# Reshaping an antibody interface with an alpha/beta hydrolase

The starting design is an antibody Fv placed against an alpha/beta hydrolase from Rhodobacterales, possibly a single domain of that protein.

Target sequence: MQAGFETLNGKAFFVRRWGDPALPPLLMLHGFPEYGGAWQELAERLCHRFYCIAPDQRGYGQSWAPQDVGDYATSRLVADMADLIPSSGAPVTVLGHDWGAAVAYGLAMFRPNLVSRLIIANGVHPVPFQRALAAGGPQAAASQYNRRPAARRIGGRSNGQ

Starting design: VH: EVKLEESGGGLVQPGGSMKLSCVASGITFSNNWMSWVRQSPEKGLEWVAEIKNKPQGYATHYAASVKGRFTISRDDSKSSVYLQMNNLRPEDTGIYYCTTPDSYPELRDYWGQGTSLTVSS VL: DIVLTQSPASLAVSLGQRATISCRASESLSHYGFNLLNWFQQRPGQPPKLLIYAASNLASGVPARFSGSGSGTDFSLNIHPMEEDDTAMYFCQQINFGSKTFGGGTKLEIK

Folding the sequences together gives this model.
Amino acid sequence: MQAGFETLNGKAFFVRRWGDPALPPLLMLHGFPEYGGAWQELAERLCHRFYCIAPDQRGYGQSWAPQDVGDYATSRLVADMADLIPSSGAPVTVLGHDWGAAVAYGLAMFRPNLVSRLIIANGVHPVPFQRALAAGGPQAAASQYNRRPAARRIGGRSNGQ
Amino acid sequence: EVKLEESGGGLVQPGGSMKLSCVASGITFSNNWMSWVRQSPEKGLEWVAEIKNKPQGYATHYAASVKGRFTISRDDSKSSVYLQMNNLRPEDTGIYYCTTPDSYPELRDYWGQGTSLTVSS
Amino acid sequence: DIVLTQSPASLAVSLGQRATISCRASESLSHYGFNLLNWFQQRPGQPPKLLIYAASNLASGVPARFSGSGSGTDFSLNIHPMEEDDTAMYFCQQINFGSKTFGGGTKLEIK
């Protein structure tokens, strides 16, 4: 695992990375009240097949934490990740959990050149998840969320899905 | 400077065929999804087809009105996207635009000036 | 398919005044807190260009006198103050589930 600060949209974000940078990139977006370290167990199991990238999103972990509630609009979180992705190798597979699912969805819909696959997950176990990645082939950016769209609230509520 | 240039339009009889080309410059073409959008006075703007990049398997999607008749393809070495149009109908008449989104650093789109297709007997 | 109904079909607005264009969708465009609706401008003799994405976000290089609002099925594009270069056709677009449908357009002119 490598970890450090990177500048996204002029602000400091803490980013964790596992695996060889030449592997297919997997961007892992945490939910509330988590941080990028919540992905450590999954990333350690996947880093032989994927270049795993787990940022602390704004307001979480060691990343920049603005005081204004307006700075937490989902479009701004999407912009942070859109600035991260090119340095990690575009396009990425993006995995979103809970609040991170909304950010992942926004990336897939409005930054389609940056996202090769969208995965929306709740309570991901490494073994079933590895099987889903292997079996799931290339999906249109929207395929996972089109089956069962769910209302989600940004800024602190776990989605029951 | 990003530039998209369409060519290959013209006059064709119903049932005929035509191939459109679009050459891109000023972008890393191989990273971009490419699309065709057409415009007519009767139907306005209408999305026609898209082709994704190599990491996404060059996957293609078509509007229902053209599926089975039109084929989108690309050649990354020539920074070009193509639209092969078969069994053309009068309702395919319009201006055909080549377009692509810019996914980084800012969200905006790029469009060519369009090439005109007229399907008339 | 999702139907987008724009109103009015044509609008004339004096320089410096406010122009408001509406777009109504036949079903909700709200997904995961995003509204899957874009606005395009097409000036005479030019290709379309993106103005607004996700109902309310300005595309790159679009001046702040343009704004978008609305959610679900009802959306508005607002131009204030109206300037000479804003004479154009305006189209809403939905991007739901692999479908990309445009509204019928609104012609905006200087009064």

Each chain is numbered sequentially. Antibody residues are labelled heavy or light, and unlabelled residues belong to the target. Every structure is modelled, and every effect comes from comparing predicted interfaces rather than from measurement.

The light chain covers a largely hydrophobic helical surface, with light Phe34, Leu36, Tyr53 and Ile95 gathered around the target's Tyr105, Met109 and Phe110. Alongside, heavy Leu107 rests on Arg111, heavy Trp33 on Pro112 and heavy Tyr104 on Pro86, while heavy Gln56 hydrogen-bonds to the backbone of Val115. Each mutant is built from, and compared with, the best design so far, called the baseline.

## 1. Heavy 103, light 31 and light 34

Should heavy serine 103 to proline, light histidine 31 to lysine and light phenylalanine 34 to tryptophan be adopted, the target is predicted to be held more tightly. This mutant becomes the baseline.

In CDR-L1, light Trp34 keeps the phenylalanine's contacts with Thr74, Val78, Tyr105, Gly106 and Phe110, reaches Ser75, and hydrogen-bonds to the backbone of Ala102. An indole offers both a broader surface and an NH donor, which plausibly suits this pocket. Light Lys31 still lies against Tyr105, and heavy position 103 remains peripheral. The gain belongs to the changes as a group.

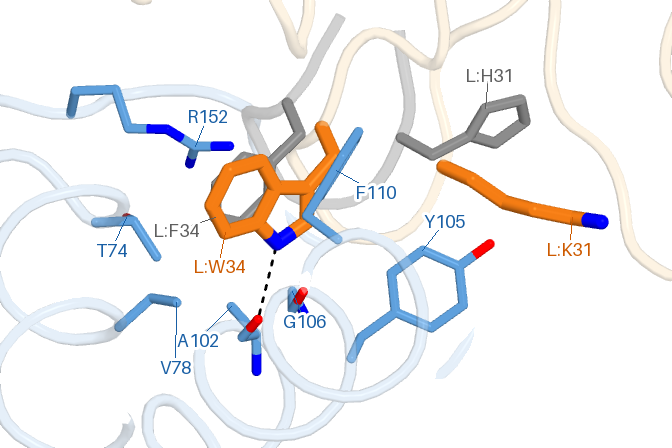
Light phenylalanine 34 to tryptophan and histidine 31 to lysine near Ala102, Tyr105 and Phe110, with old side chains gray, new ones orange and target residues blue. Dashes in these pictures mark polar contacts in a single prediction; the discussion ignores those that don't recur across predictions.

## 2. Light 35

For light asparagine 35 to lysine, the predicted call is far worse, and the baseline stays.

Neither side chain makes lasting contact with the target, yet the pose shifts. Light Lys31 loses Tyr105, light Tyr32 loses Ile120 and light Trp34 loses Ser75. The asparagine may help shape CDR-L1, supporting its neighbours in a way that a long, charged lysine cannot.

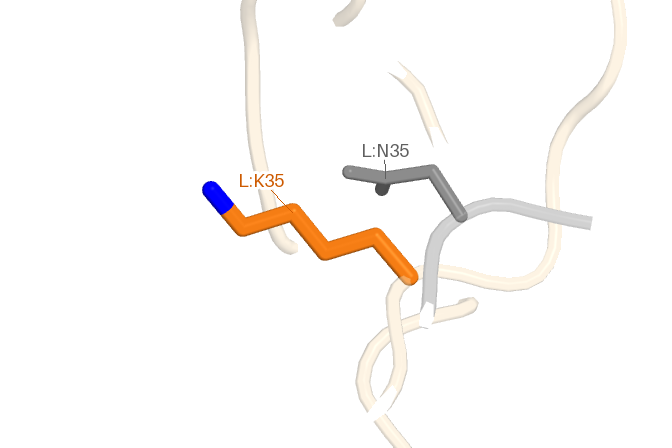
Light asparagine 35 to lysine, with no target residue near enough to draw.

## 3. Heavy 105

Heavy proline 105 to phenylalanine brings a predicted loss in complex formation and is set aside.

The proline, in CDR-H3, only grazes Arg111, whereas the phenylalanine packs against Ala82 and Pro86. Added contact therefore does not explain the result. Perhaps the bulky ring crowds the loop near Pro86, where heavy Tyr104 already sits.

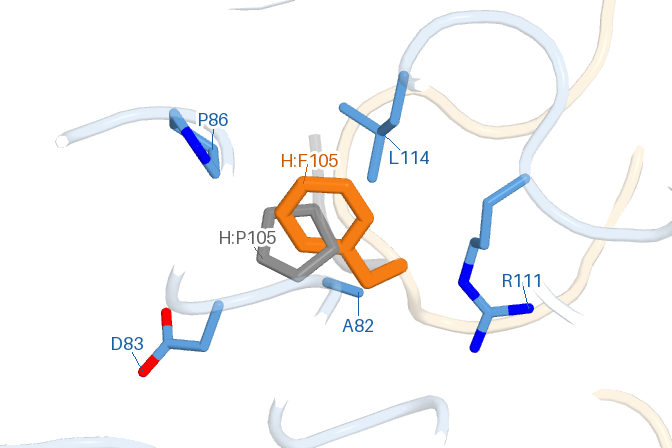
Heavy proline 105 to phenylalanine beside Ala82, Pro86 and Arg111.

## 4. Heavy 102, heavy 107 and light 34

With heavy aspartate 102 to isoleucine, heavy leucine 107 to aspartate and light tryptophan 34 to phenylalanine, the target is expected to be held far more weakly. The baseline stands.

The complex cannot be placed reliably, so the new contacts are unknown. The mutant gives up the indole's hydrogen bond and the leucine that lay against Arg111, while heavy Asp102 only brushed Asn113. Since the starting design has a pose with light Phe34, that reversion is unlikely to be the whole cause.

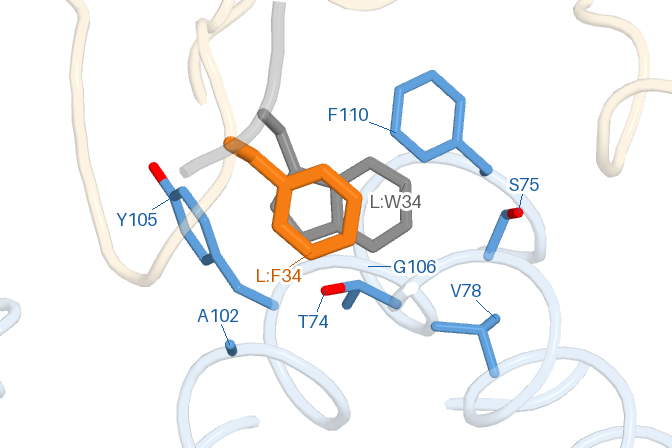
Light tryptophan 34 to phenylalanine among Val78, Ala102, Tyr105 and Phe110.

## 5. Heavy 31, heavy 32 and light 97

For heavy asparagine 31 to aspartate, heavy asparagine 32 to leucine and light phenylalanine 97 to leucine, the computed call is worse. None is kept.

Both CDR-H1 positions skim Asn113 before and after, and light position 97 has no persistent partner in either form. The pose shifts, and heavy Trp33 gains packing against Asn113. These contacts leave the loss unexplained.

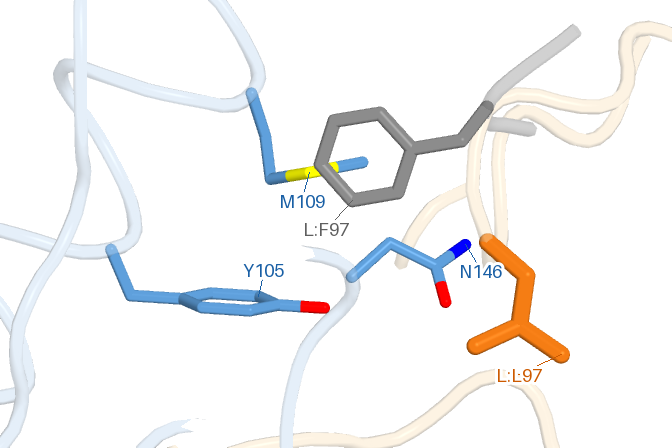
Light phenylalanine 97 to leucine near Tyr105 and Met109.

## 6. Heavy 102

Heavy aspartate 102 to phenylalanine gives a predicted gain in complex formation and enters the baseline.

The aspartate scarcely meets Asn113, but the new ring packs against both Phe110 and Pro112. These nonpolar side chains probably favor an aromatic face over a carboxylate, which is costly to strip of water. Heavy Asn32 also gains a hydrogen bond to Asn113 and heavy Pro55 reaches Ser116, although heavy Trp33 loses its backbone bond to Asn113.

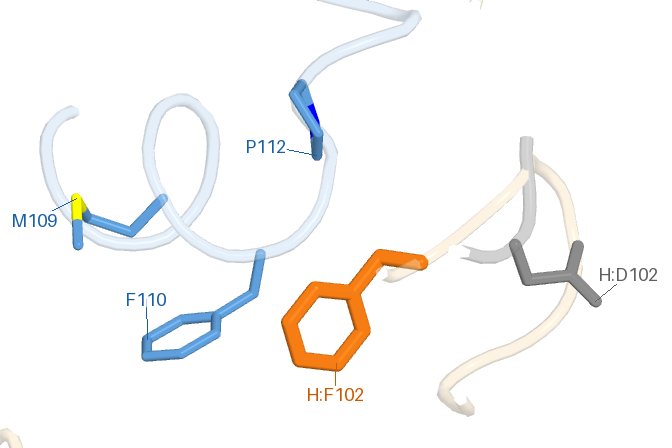
Heavy aspartate 102 to phenylalanine near Met109, Phe110 and Pro112, with the old binder laid onto the new pose.

## 7. Heavy 105

Should heavy proline 105 to glycine be adopted, the target is predicted to be held about equally tightly. The baseline keeps its proline.

The backbone hydrogen bond that heavy Pro105 now makes to Arg111 disappears, as does the contact of heavy Pro55 with Ser116. Meanwhile, heavy Trp33 and Phe102 gain backbone bonds to Asn113. The exchanges appear to balance, suggesting that this position tolerates a small residue better than a large ring.

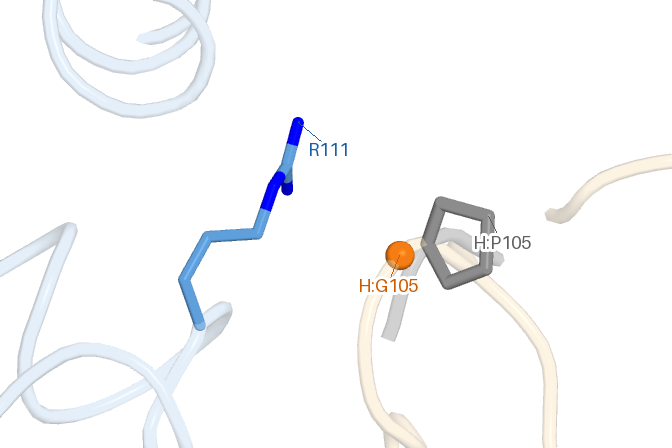
Heavy proline 105 to glycine beside Arg111.

## 8. Heavy 32, heavy 107 and light 34

For heavy asparagine 32 to arginine, heavy leucine 107 to valine and light tryptophan 34 to phenylalanine, the predicted call is far worse. The baseline is retained.

No dependable pose emerges. The mutant replaces the amide that bonds to Asn113, shortens the side chain resting on Arg111 and removes the donor to Ala102. Any of these could matter, and their effects cannot be separated.

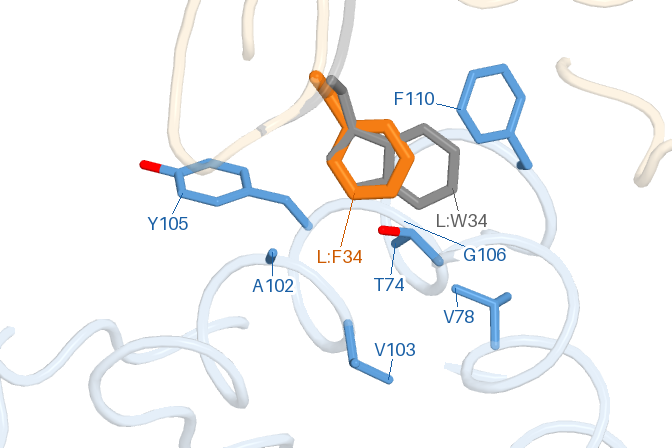
Light tryptophan 34 to phenylalanine near Thr74, Ala102, Gly106 and Phe110.

## 9. Heavy 56

Heavy glutamine 56 to arginine yields a predicted gain in complex formation and joins the baseline.

In CDR-H2, the glutamine's hydrogen bond to the Val115 backbone gives way to arginine packing against Ser116. A longer side chain may lie more comfortably along this target loop, but the contacts alone do not account for the improvement.

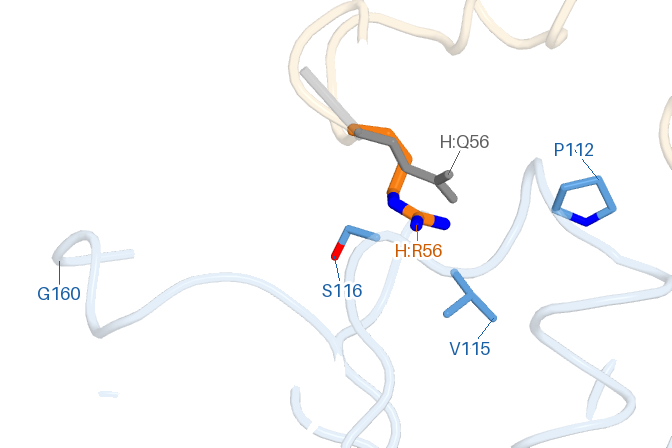
Heavy glutamine 56 to arginine near Pro112, Val115 and Ser116.

## 10. Heavy 56, heavy 106 and light 34

With heavy arginine 56 to tryptophan, heavy glutamate 106 to tryptophan and light tryptophan 34 to tyrosine, the target is expected to be held far more weakly. The baseline is unchanged.

The pose is too uncertain to read. Rigid rings replace flexible, charged residues that packed on Ser116 and made a backbone bond to Arg111, and tyrosine cannot place its donor where the indole does. Every mutant lacking a reliable pose so far has lost light Trp34, though always alongside other changes.

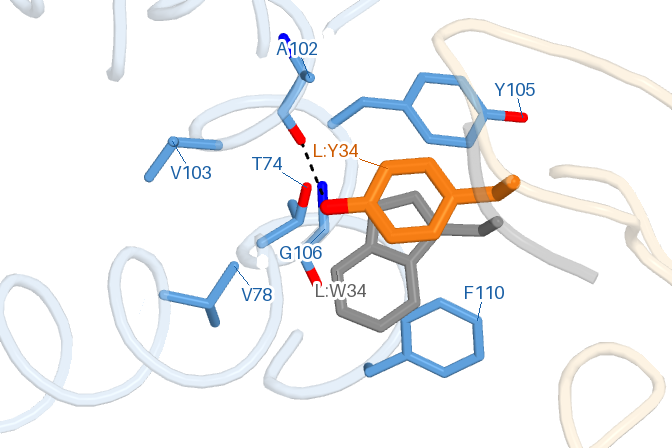
Light tryptophan 34 to tyrosine among Val78, Ala102, Tyr105 and Phe110.

## 11. Heavy 56, heavy 104 and light 32

For heavy arginine 56 to serine, heavy tyrosine 104 to phenylalanine and light tyrosine 32 to alanine, the computed call is far worse. All are discarded.

Heavy Ser56 hardly reaches Val115 and Ser116. Heavy Phe104 keeps Pro86 but loses Leu114 and, lacking a hydroxyl, the hydrogen bond to the Ala82 backbone. Light Ala32 keeps Tyr105 but falls short of Ile120. The trimming probably adds up across the interface.

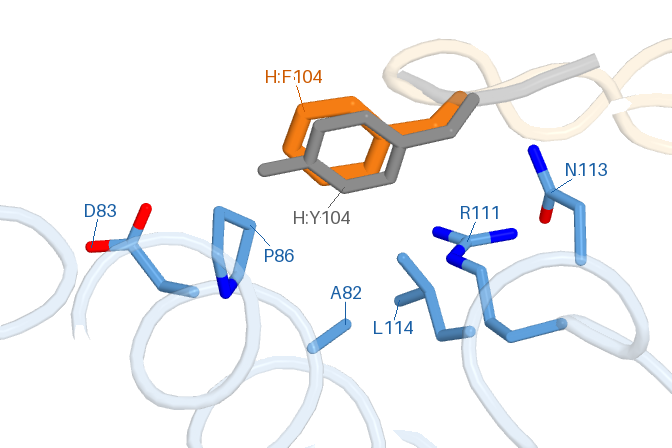
Heavy tyrosine 104 to phenylalanine near Ala82, Pro86 and Leu114.

## 12. Heavy 33, heavy 101 and light 98

Heavy tryptophan 33 to serine, heavy proline 101 to leucine and light glycine 98 to serine produce a predicted gain in complex formation. This mutant becomes the baseline.

Heavy Ser33 gives up the tryptophan's packing on Pro112, heavy position 101 still only brushes that residue, and light position 98 stays out of regular contact. The gains lie elsewhere: heavy Arg56 now packs on Pro112 and bonds to the Ala108 backbone, and light Leu36 gains contact with Met109. Removing the indole may make room for the arginine, although no mutant tests this alone.

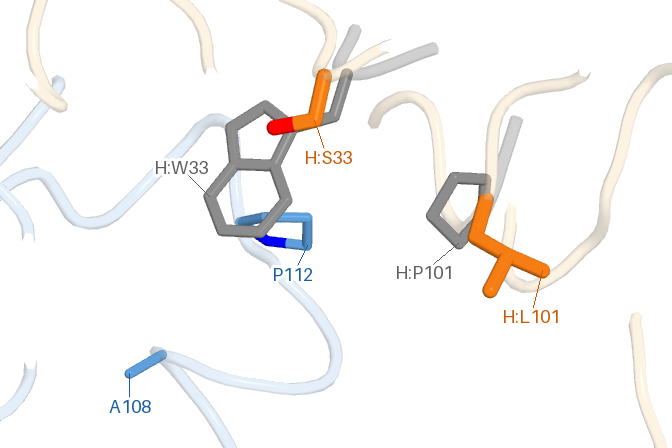
Heavy tryptophan 33 to serine and proline 101 to leucine near Ala108 and Pro112.

## 13. Heavy 102, heavy 105 and light 36

Should heavy phenylalanine 102 to isoleucine, heavy proline 105 to glutamate and light leucine 36 to phenylalanine be adopted, the target is predicted to be held far more weakly. The baseline stays.

Heavy Ile102 keeps Pro112 but misses Phe110, and heavy Glu105 lacks the backbone bond to Arg111. Heavy Tyr104 also leaves Pro86 and Leu114, and heavy Leu107 leaves Arg111. Light Phe36 retains Tyr105, Met109 and Phe110, so the visible losses centre on CDR-H3, though no single change can be blamed.

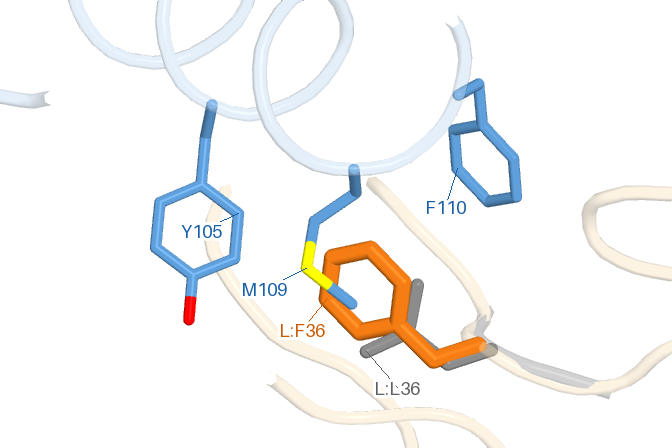
Light leucine 36 to phenylalanine against Tyr105, Met109 and Phe110.

## 14. Light 57

For light asparagine 57 to glycine, the predicted call is little or no difference, and the baseline keeps asparagine.

This CDR-L2 residue hydrogen-bonds to Ser75 in the starting design but only grazes it in the baseline. Glycine drops the contact, which apparently contributes little by now.

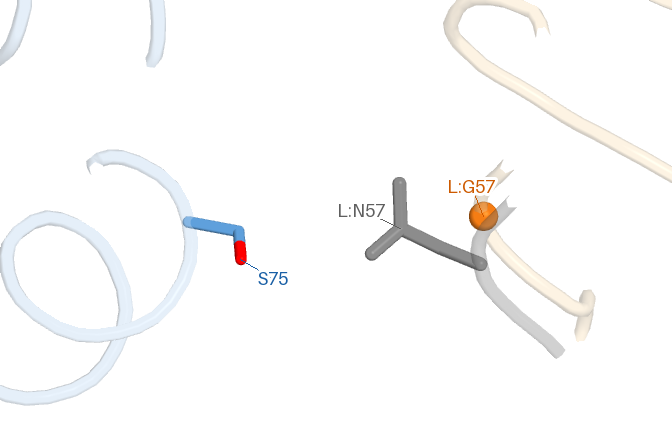
Light asparagine 57 to glycine beside Ser75.

## 15. Heavy 102

Heavy phenylalanine 102 to leucine causes a large predicted loss in complex formation and is not kept.

Leucine reaches Phe110 but not Pro112, the reverse of isoleucine. The hydrogen bonds from heavy Asn32 to Asn113 and from the heavy Pro105 backbone to Arg111 also vanish. Hydrophobicity alone seems insufficient: the flat ring spans both partners and may steady the surrounding loops.

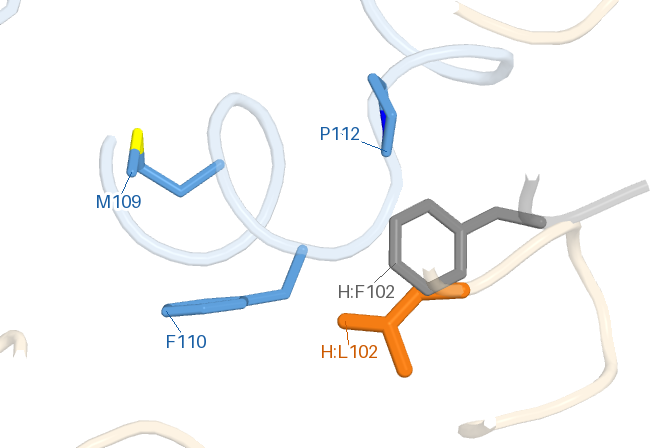
Heavy phenylalanine 102 to leucine near Met109, Phe110 and Pro112.

## The resulting design

Mutant 12 is the best overall, with a confidently modelled interface and far better predicted binding than the start. It carries heavy Ser33, Arg56, Leu101, Phe102 and Pro103, and light Lys31, Trp34 and Ser98.

Final design: VH: EVKLEESGGGLVQPGGSMKLSCVASGITFSNNSMSWVRQSPEKGLEWVAEIKNKPRGYATHYAASVKGRFTISRDDSKSSVYLQMNNLRPEDTGIYYCTTLFPYPELRDYWGQGTSLTVSS VL: DIVLTQSPASLAVSLGQRATISCRASESLSKYGWNLLNWFQQRPGQPPKLLIYAASNLASGVPARFSGSGSGTDFSLNIHPMEEDDTAMYFCQQINFSSKTFGGGTKLEIK

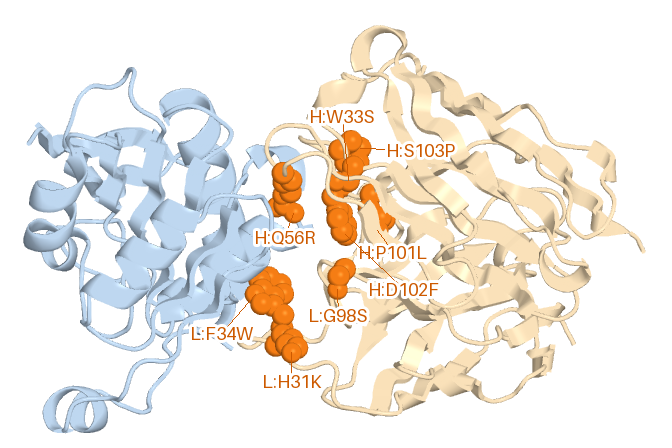
The final complex, with the target pale blue, the antibody pale orange and side chains that differ from the start as orange spheres.

## What the target wants

The predictions favor nonpolar cover over the target's Tyr105, Met109 and Phe110, supplied by light Trp34, Leu36, Tyr53, Ile95 and Phe97. Tryptophan suits light position 34, where it also bonds to the Ala102 backbone. The clearest preference is for phenylalanine at heavy position 102, bridging Phe110 and Pro112.

Around this core, they favor arginine at heavy position 56, which in the final design bonds to the backbones of Ala108 and Val115, with a small residue at heavy position 33. Heavy Asn32, Tyr104 and Leu107 and light Tyr32 look worth keeping, although they change only in combinations.

Heavy position 105 and light position 57 accept glycine without benefit. The predictions disfavor aspartate or leucine at heavy position 102, a bulky ring at heavy position 105, and lysine at light position 35, even though that position makes no lasting contact with the target.